Client: The target is DNA polymerase III subunit delta from Paracoccaceae.

Target sequence: MTLSHPGLATLRRPGLLMQAARHGLAHYRRARLLPRLLGGETRPERALPRLIEAEARLEETRLRGDAAYSIPAHVEMLVALLAEARLAAGRPVG

Starting nanobody: EVQLVESGGGLVQTGDSLRLSCAASGSDISGYYMAWFRQAPGKQRELVARVNGDGSTNYADFAKVRFTISRDTAKQTVYLQMSSLRPEDTAVYYCAVVTDYDMYWGQGTQVTVSS

This is the structural model for those sequences.
């Protein structure tokens, strides 16, 4: 049985997880959160792809049942991901 | 709701070209971030190319010369034209759309490049 389940990693996230992330958009503080999530990288053109990559890794740990998996950490990652996508499109966050 | 279906993958030889398609249905995806990612066995998913919400494009360094992303809004389809394929391009290729409130992935299409 393999380490990775690409098809599972591409499935929709749980609705409650996404609802929590959408709620958190109004409180997104880019200068506080983004450097912590990305190890210092905050340039808009680089942030979103890295967030998507990092979120995919979190989703894999969720599916695997990894003891280190954290729902709050996953929500924070999704908040940043959705917020940065809106900012890159010139749309307001929150 | 958005549903994404990738197609166009397959087994090819070094130097060949392939065009991948990502067809979106359910909602209009114009104006949203869309991207191709790839994942080789045992490796992390990595960006290949993207079309930003404003229509501008960006590429990973390995893709800048050999790959082209494009979007056909009438067909709600994003393409990845891959040229001069190499064995290290072997991976499952996924498309993603990030809307204002959600993120969607396709199921992936396998690209295998033999030497």
């Amino acid at each position: 049985m393999t380490l990775s389940h690409p098809g599972l990693a591409t499935l929709r996230r749980p609705g409650l997880l996404m609802q929590a992330a959408r709620h958190g958009l109004a409180h997104y503080r880019r200068a506080r959160l983004l450097p912590r999530l990305l190890g210092g990288e905050t340039r808009p053109e680089r942030a979103l792809p890295r967030l998507i990559e990092a979120e995919a890794r979190l989703e894999e740990t969720r599916l695997r049942g990894d003891a280190a998996y954290s729902i709050p950490a996953h929500v924070e990652m999704l908040v940043a991901l959705l917020a940065e996508a809106r900012l890159a499109a010139g749309r307001p966050v929150g | 709701e958005v549903q994404l279906v990738e197609s166009g993958g397959g087994l090819v030889q070094t130097g060949d070209s392939l065009r991948l398609s990502c067809a979106a249905s359910g909602s209009d995806i114009s104006g949203y971030y869309m991207a191709w990612f790839r994942q080789a066995p045992g490796k992390q998913r990595e960006l290949v190319a993207r079309v930003n919400g404003d229509g501008s494009t960006n590429y990973a360094d390995f893709a800048k010369v050999r790959f082209t992303i494009s979007r056909d809004t009438a067909k709600q389809t994003v393409y990845l034209q891959m040229s001069s394929l190499r064995p290290e391009d072997t991976a499952v290729y996924y498309c993603a759309v990030v809307t204002d409130y959600d993120m969607y992935w396709g199921q992936g299409t396998q690209v295998t490049v033999s030497s």

Consultant: All structures and binding effects here are predictions, so experiments might show something different.

Client: The first candidate puts p.Tyr33Trp and p.Asp102Arg into the binder. What happens?

Consultant: Computed binding goes down sharply. Originally, binder Tyr33 rests against target Leu48 and Ile52, while binder Asp102 forms salt bridges with target Arg12 and Arg22. The candidate has no reliable pose. Charge repulsion and the larger ring are both plausible causes.

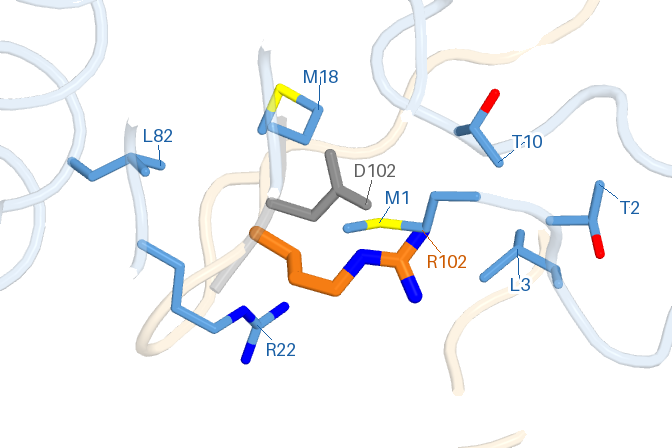
Binder p.Asp102Arg near target Met18 and Arg22, with the old side chain gray, the new one orange and target residues blue. These views use one predicted model apiece and draw its polar contacts as dashes; only those that persist from model to model count as bonds in the text.

Client: What about p.Asp102Gln with p.Tyr104Trp?

Consultant: The pair is expected to reduce affinity. Binder Gln102 touches target Met18 but loses both salt bridges. Binder Trp104 lies against target Arg12 as tyrosine does, and binder Met103 gains contact with target Ile52. Lost charge may be responsible, though neither replacement is isolated.

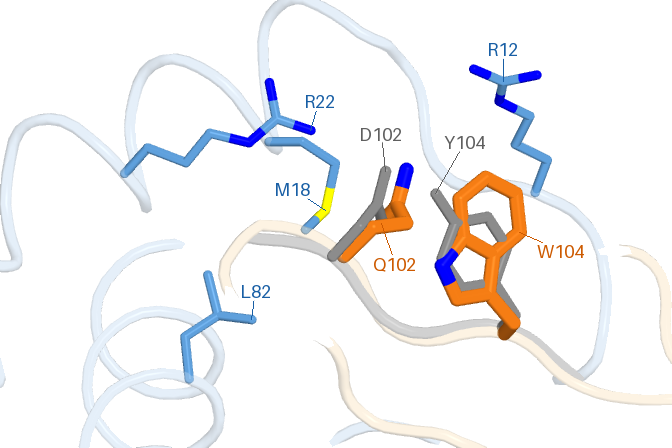
Binder p.Asp102Gln and p.Tyr104Trp with target Arg12, Met18 and Arg22.

Client: And p.Tyr33Gln?

Consultant: It is computed to be strongly unfavorable, leaving no dependable pose. Polar glutamine probably cannot cover hydrophobic target Leu48 and Ile52 as the aromatic ring in CDR1 does.

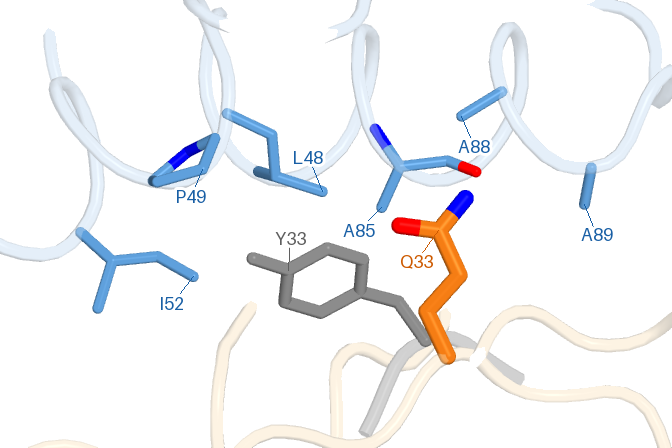
Binder p.Tyr33Gln laid onto the earlier pose, beside target Leu48 and Ile52.

Client: How does p.Val98Thr fare in CDR3?

Consultant: Computed binding drops steeply. Binder Val98 sits against target Leu81 and Ala85, and the candidate cannot be placed confidently. Threonine has nearly the same shape, so the likely cost is putting a hydroxyl on a nonpolar patch.

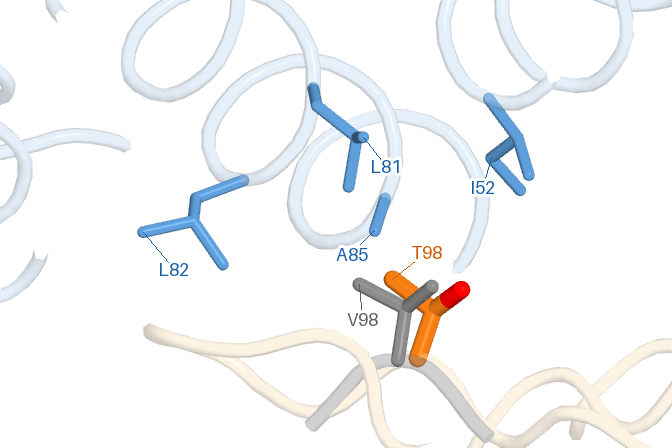
Binder p.Val98Thr laid onto the earlier pose, near target Leu81 and Ala85.

Client: What does p.Met103Asn do?

Consultant: It is expected to hurt badly. Binder Met103 lies along target Glu55 and Leu81; with asparagine, no trustworthy pose emerges. A short polar amide presumably offers too little hydrophobic surface there.

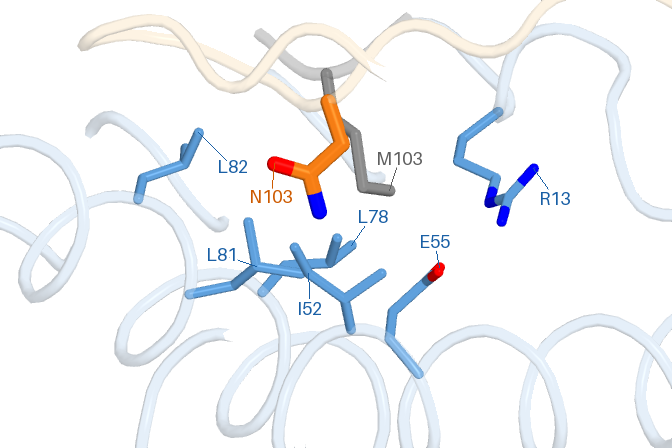
Binder p.Met103Asn overlaid on the earlier pose, with target Glu55 and Leu81.

Client: And p.Tyr104Asp?

Consultant: This replacement is computed to be unfavorable. Binder Asp104 makes a salt bridge with target Arg12, where tyrosine supplies packing. A broad ring against arginine may be worth more than another charge pair, which must shed water to form.

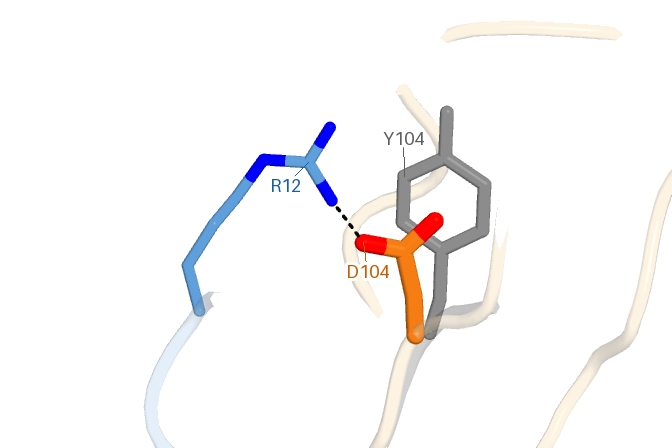
Binder p.Tyr104Asp beside target Arg12.

Client: What about p.Asp102Tyr?

Consultant: Computed binding goes down. Binder Tyr102 trades the salt bridges to target Arg12 and Arg22 for contact with target Met18, and binder Trp105 loses target Thr10. As a single replacement, it suggests that negative charge matters more here than added packing.

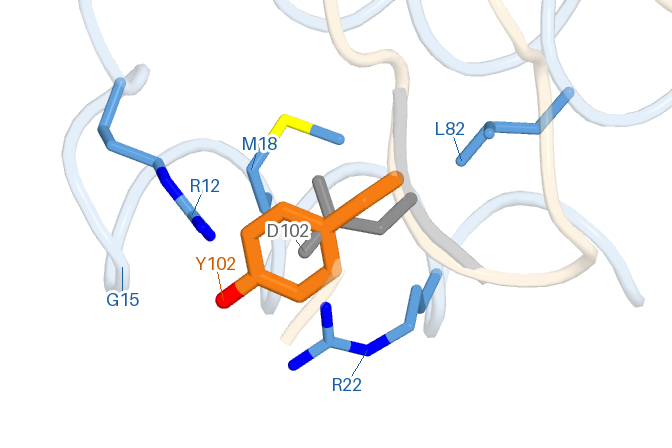
Binder p.Asp102Tyr among target Arg12, Met18 and Arg22.

Client: Suppose p.Thr99Leu comes with p.Asp102Met?

Consultant: Together they are expected to reduce affinity greatly. Binder Thr99 only grazes target Leu82, and methionine cannot reproduce the salt bridges of binder Asp102. With no credible pose and both changed together, leucine's share is unknown.

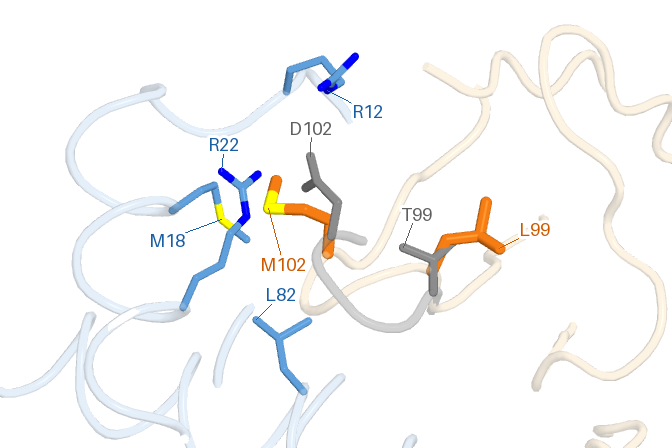
Binder p.Thr99Leu and p.Asp102Met overlaid on the earlier pose, with target Arg12, Arg22 and Leu82.

Client: How about p.Gly31Arg with p.Tyr33Trp?

Consultant: That candidate is computed to be highly unfavorable, and its placement is uncertain. Binder Gly31 makes a backbone hydrogen bond to target Arg91, so arginine could bring like charges together. Tryptophan might also fit poorly against target Leu48 and Ile52.

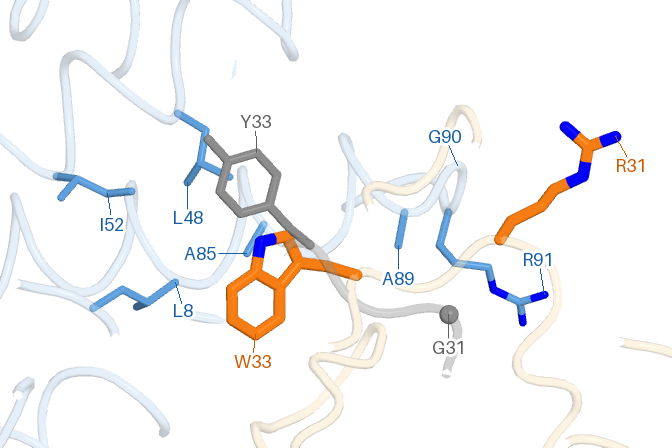
Binder p.Gly31Arg and p.Tyr33Trp with target Leu48, Ile52 and Arg91.

Client: And p.Tyr33Ile?

Consultant: Computed binding falls a long way, with no reliable pose. Hydrophobicity alone seems insufficient for target Leu48 and Ile52: branched isoleucine lacks tyrosine's reach and flat face.

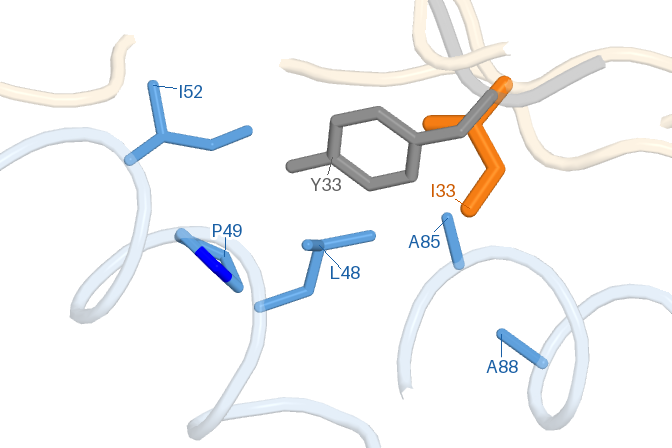
Binder p.Tyr33Ile laid onto the earlier pose, near target Leu48 and Ile52.

Client: What happens with p.Val98Phe?

Consultant: It is expected to hurt. Binder Phe98 keeps target Leu81 and Ala85 and adds Ile52, while binder Met103 reaches target Arg13. However, binder Gly31, Tyr33 and Phe37 lose their contacts with target Arg91, Ile52 and Glu53, respectively. The larger ring may shift the surrounding interface.

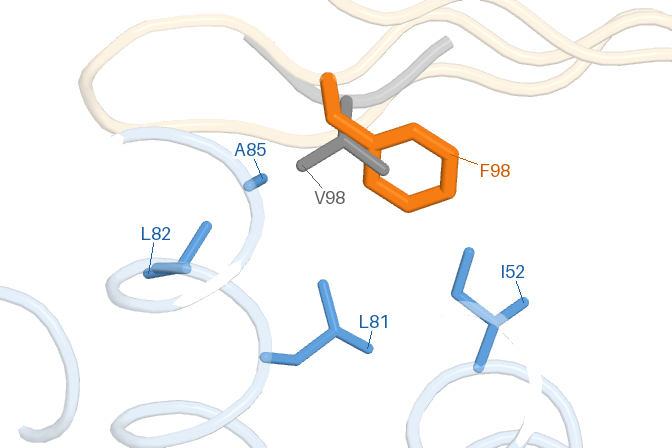
Binder p.Val98Phe with target Ile52, Leu81 and Ala85.

Client: And p.Tyr101Asp with p.Met103Leu?

Consultant: Computed binding goes up, so this candidate succeeds the starting nanobody as the best design so far. Binder Asp101 retains tyrosine's backbone hydrogen bond and packing with target Arg22. Binder Leu103 only brushes target Glu55, Leu81 and nearby residues, making less contact than methionine. An acid may suit these arginine-rich surroundings, but this pair alone cannot assign credit.

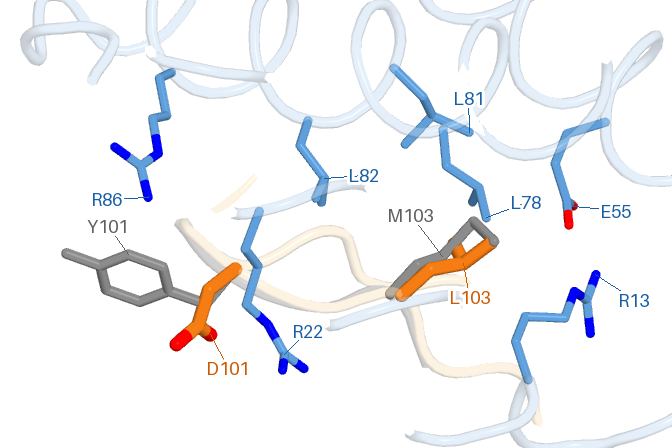
Binder p.Tyr101Asp and p.Met103Leu with target Arg22, Glu55, Leu81 and Arg86.

Client: On that background, what about p.Gly53Ser with p.Asp102Pro?

Consultant: The combination is expected to reduce affinity severely and gives no convincing pose. Binder Gly53 scarcely meets target Ala89. Proline removes the charge that pairs with target Arg12 and Arg22 and may distort CDR3; serine's contribution cannot be separated.

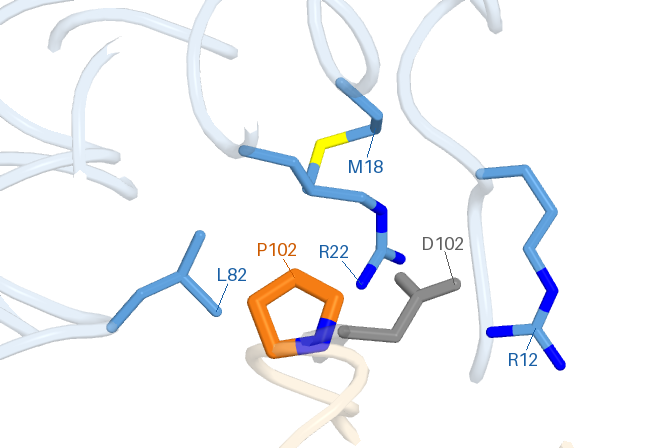
Binder p.Asp102Pro near target Arg12 and Arg22.

Client: How does p.Tyr33Leu fare?

Consultant: It is computed to be very unfavorable. Binder Leu33 still meets target Leu48 but loses Ile52, supporting the idea that tyrosine's value lies in spanning both.

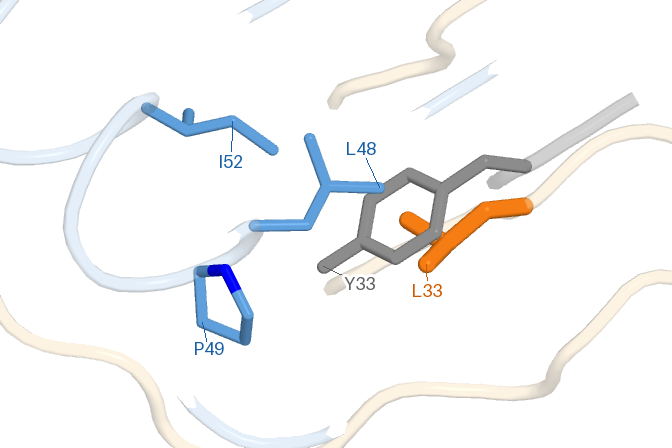
Binder p.Tyr33Leu with target Leu48, Pro49 and Ile52.

Client: And p.Gly53Ala?

Consultant: This is expected to enhance affinity, and it joins the best design so far. In CDR2, binder Ala53 settles against target Ala89, which glycine hardly reaches. The methyl probably fills a small gap, outweighing the packing lost between binder Arg50 and target Glu45, and between binder Asp101 and target Arg22.

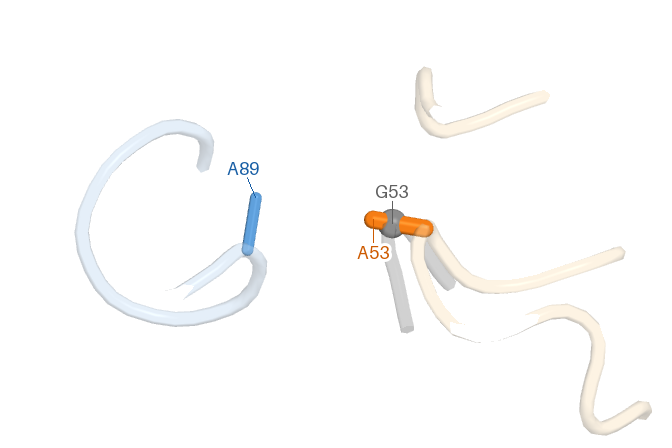
Binder p.Gly53Ala beside target Ala89.

Client: What does p.Asp101Tyr do?

Consultant: Restoring tyrosine sends computed binding down. In the best design so far, binder Asp101 has a salt bridge to target Arg86. Tyrosine gives that up, keeping the backbone hydrogen bond to target Arg22 and leaning against that residue, while binder Tyr104 loses target Arg12. This suggests the acid itself contributes, and it stays.

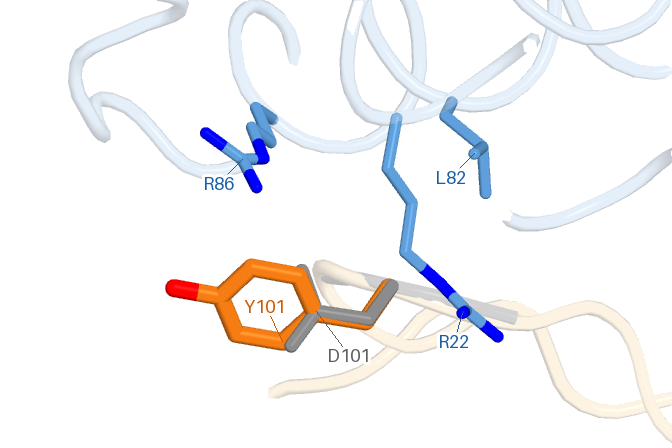
Binder p.Asp101Tyr with target Arg22 and Arg86.

Client: What about p.Arg50Met?

Consultant: It is expected to help and is carried forward. Binder Met50 keeps contact with target Pro49 but loses arginine's hydrogen bond to the backbone of target Glu45. A backbone hydrogen bond between binder Trp105 and target Leu11 also disappears. These contacts do not explain the gain, though methionine may be easier to bury beside proline.

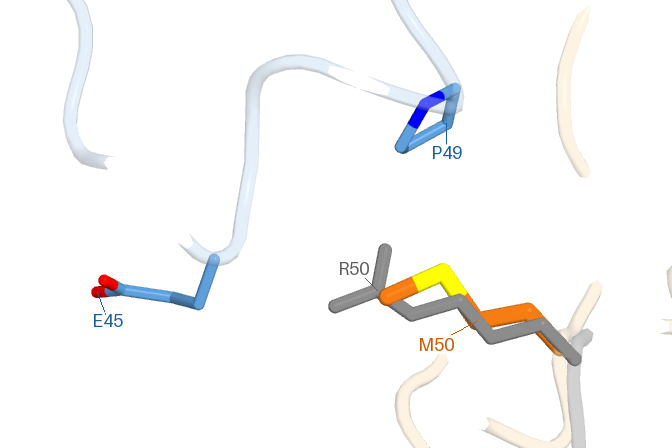
Binder p.Arg50Met with target Glu45 and Pro49.

Client: Which design comes out best overall?

Consultant: The one carrying p.Arg50Met, p.Gly53Ala, p.Tyr101Asp and p.Met103Leu. Its computed binding is far above the starting nanobody's, and its interface is confidently predicted.

Final sequence: EVQLVESGGGLVQTGDSLRLSCAASGSDISGYYMAWFRQAPGKQRELVAMVNADGSTNYADFAKVRFTISRDTAKQTVYLQMSSLRPEDTAVYYCAVVTDDDLYWGQGTQVTVSS

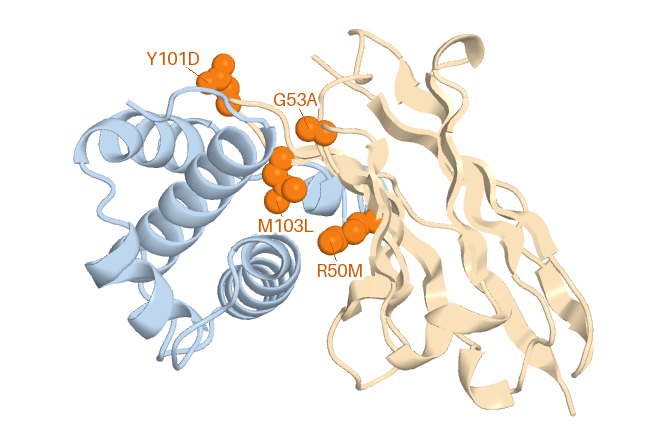
The final complex, with the target pale blue, the binder pale orange and side chains differing from the start as orange spheres.

Client: So what does this target want from a binder?

Consultant: The predictions favor an acidic CDR3 facing the target's arginines: binder Asp100 pairs with target Arg91, binder Asp101 with target Arg86, and binder Asp102 with target Arg12 and Arg22. At binder position 104, however, they prefer tyrosine to aspartate.

They also favor closely fitted hydrophobic contacts: binder Tyr33 across target Leu48 and Ile52, and compact binder Val98 against target Ile52, Leu81 and Ala85. Binder Met50 and Ala53 suit target Pro49 and Ala89, respectively, and methionine or leucine appears acceptable at binder position 103. The binder's framework adds packing through Phe37, Leu47 and Trp105, though alternatives there are untested.

In the binder, the predictions argue against removing the charge at 102, exchanging Tyr33 for smaller side chains, putting polar groups at 98 or 103, and adding a bulky ring at 98.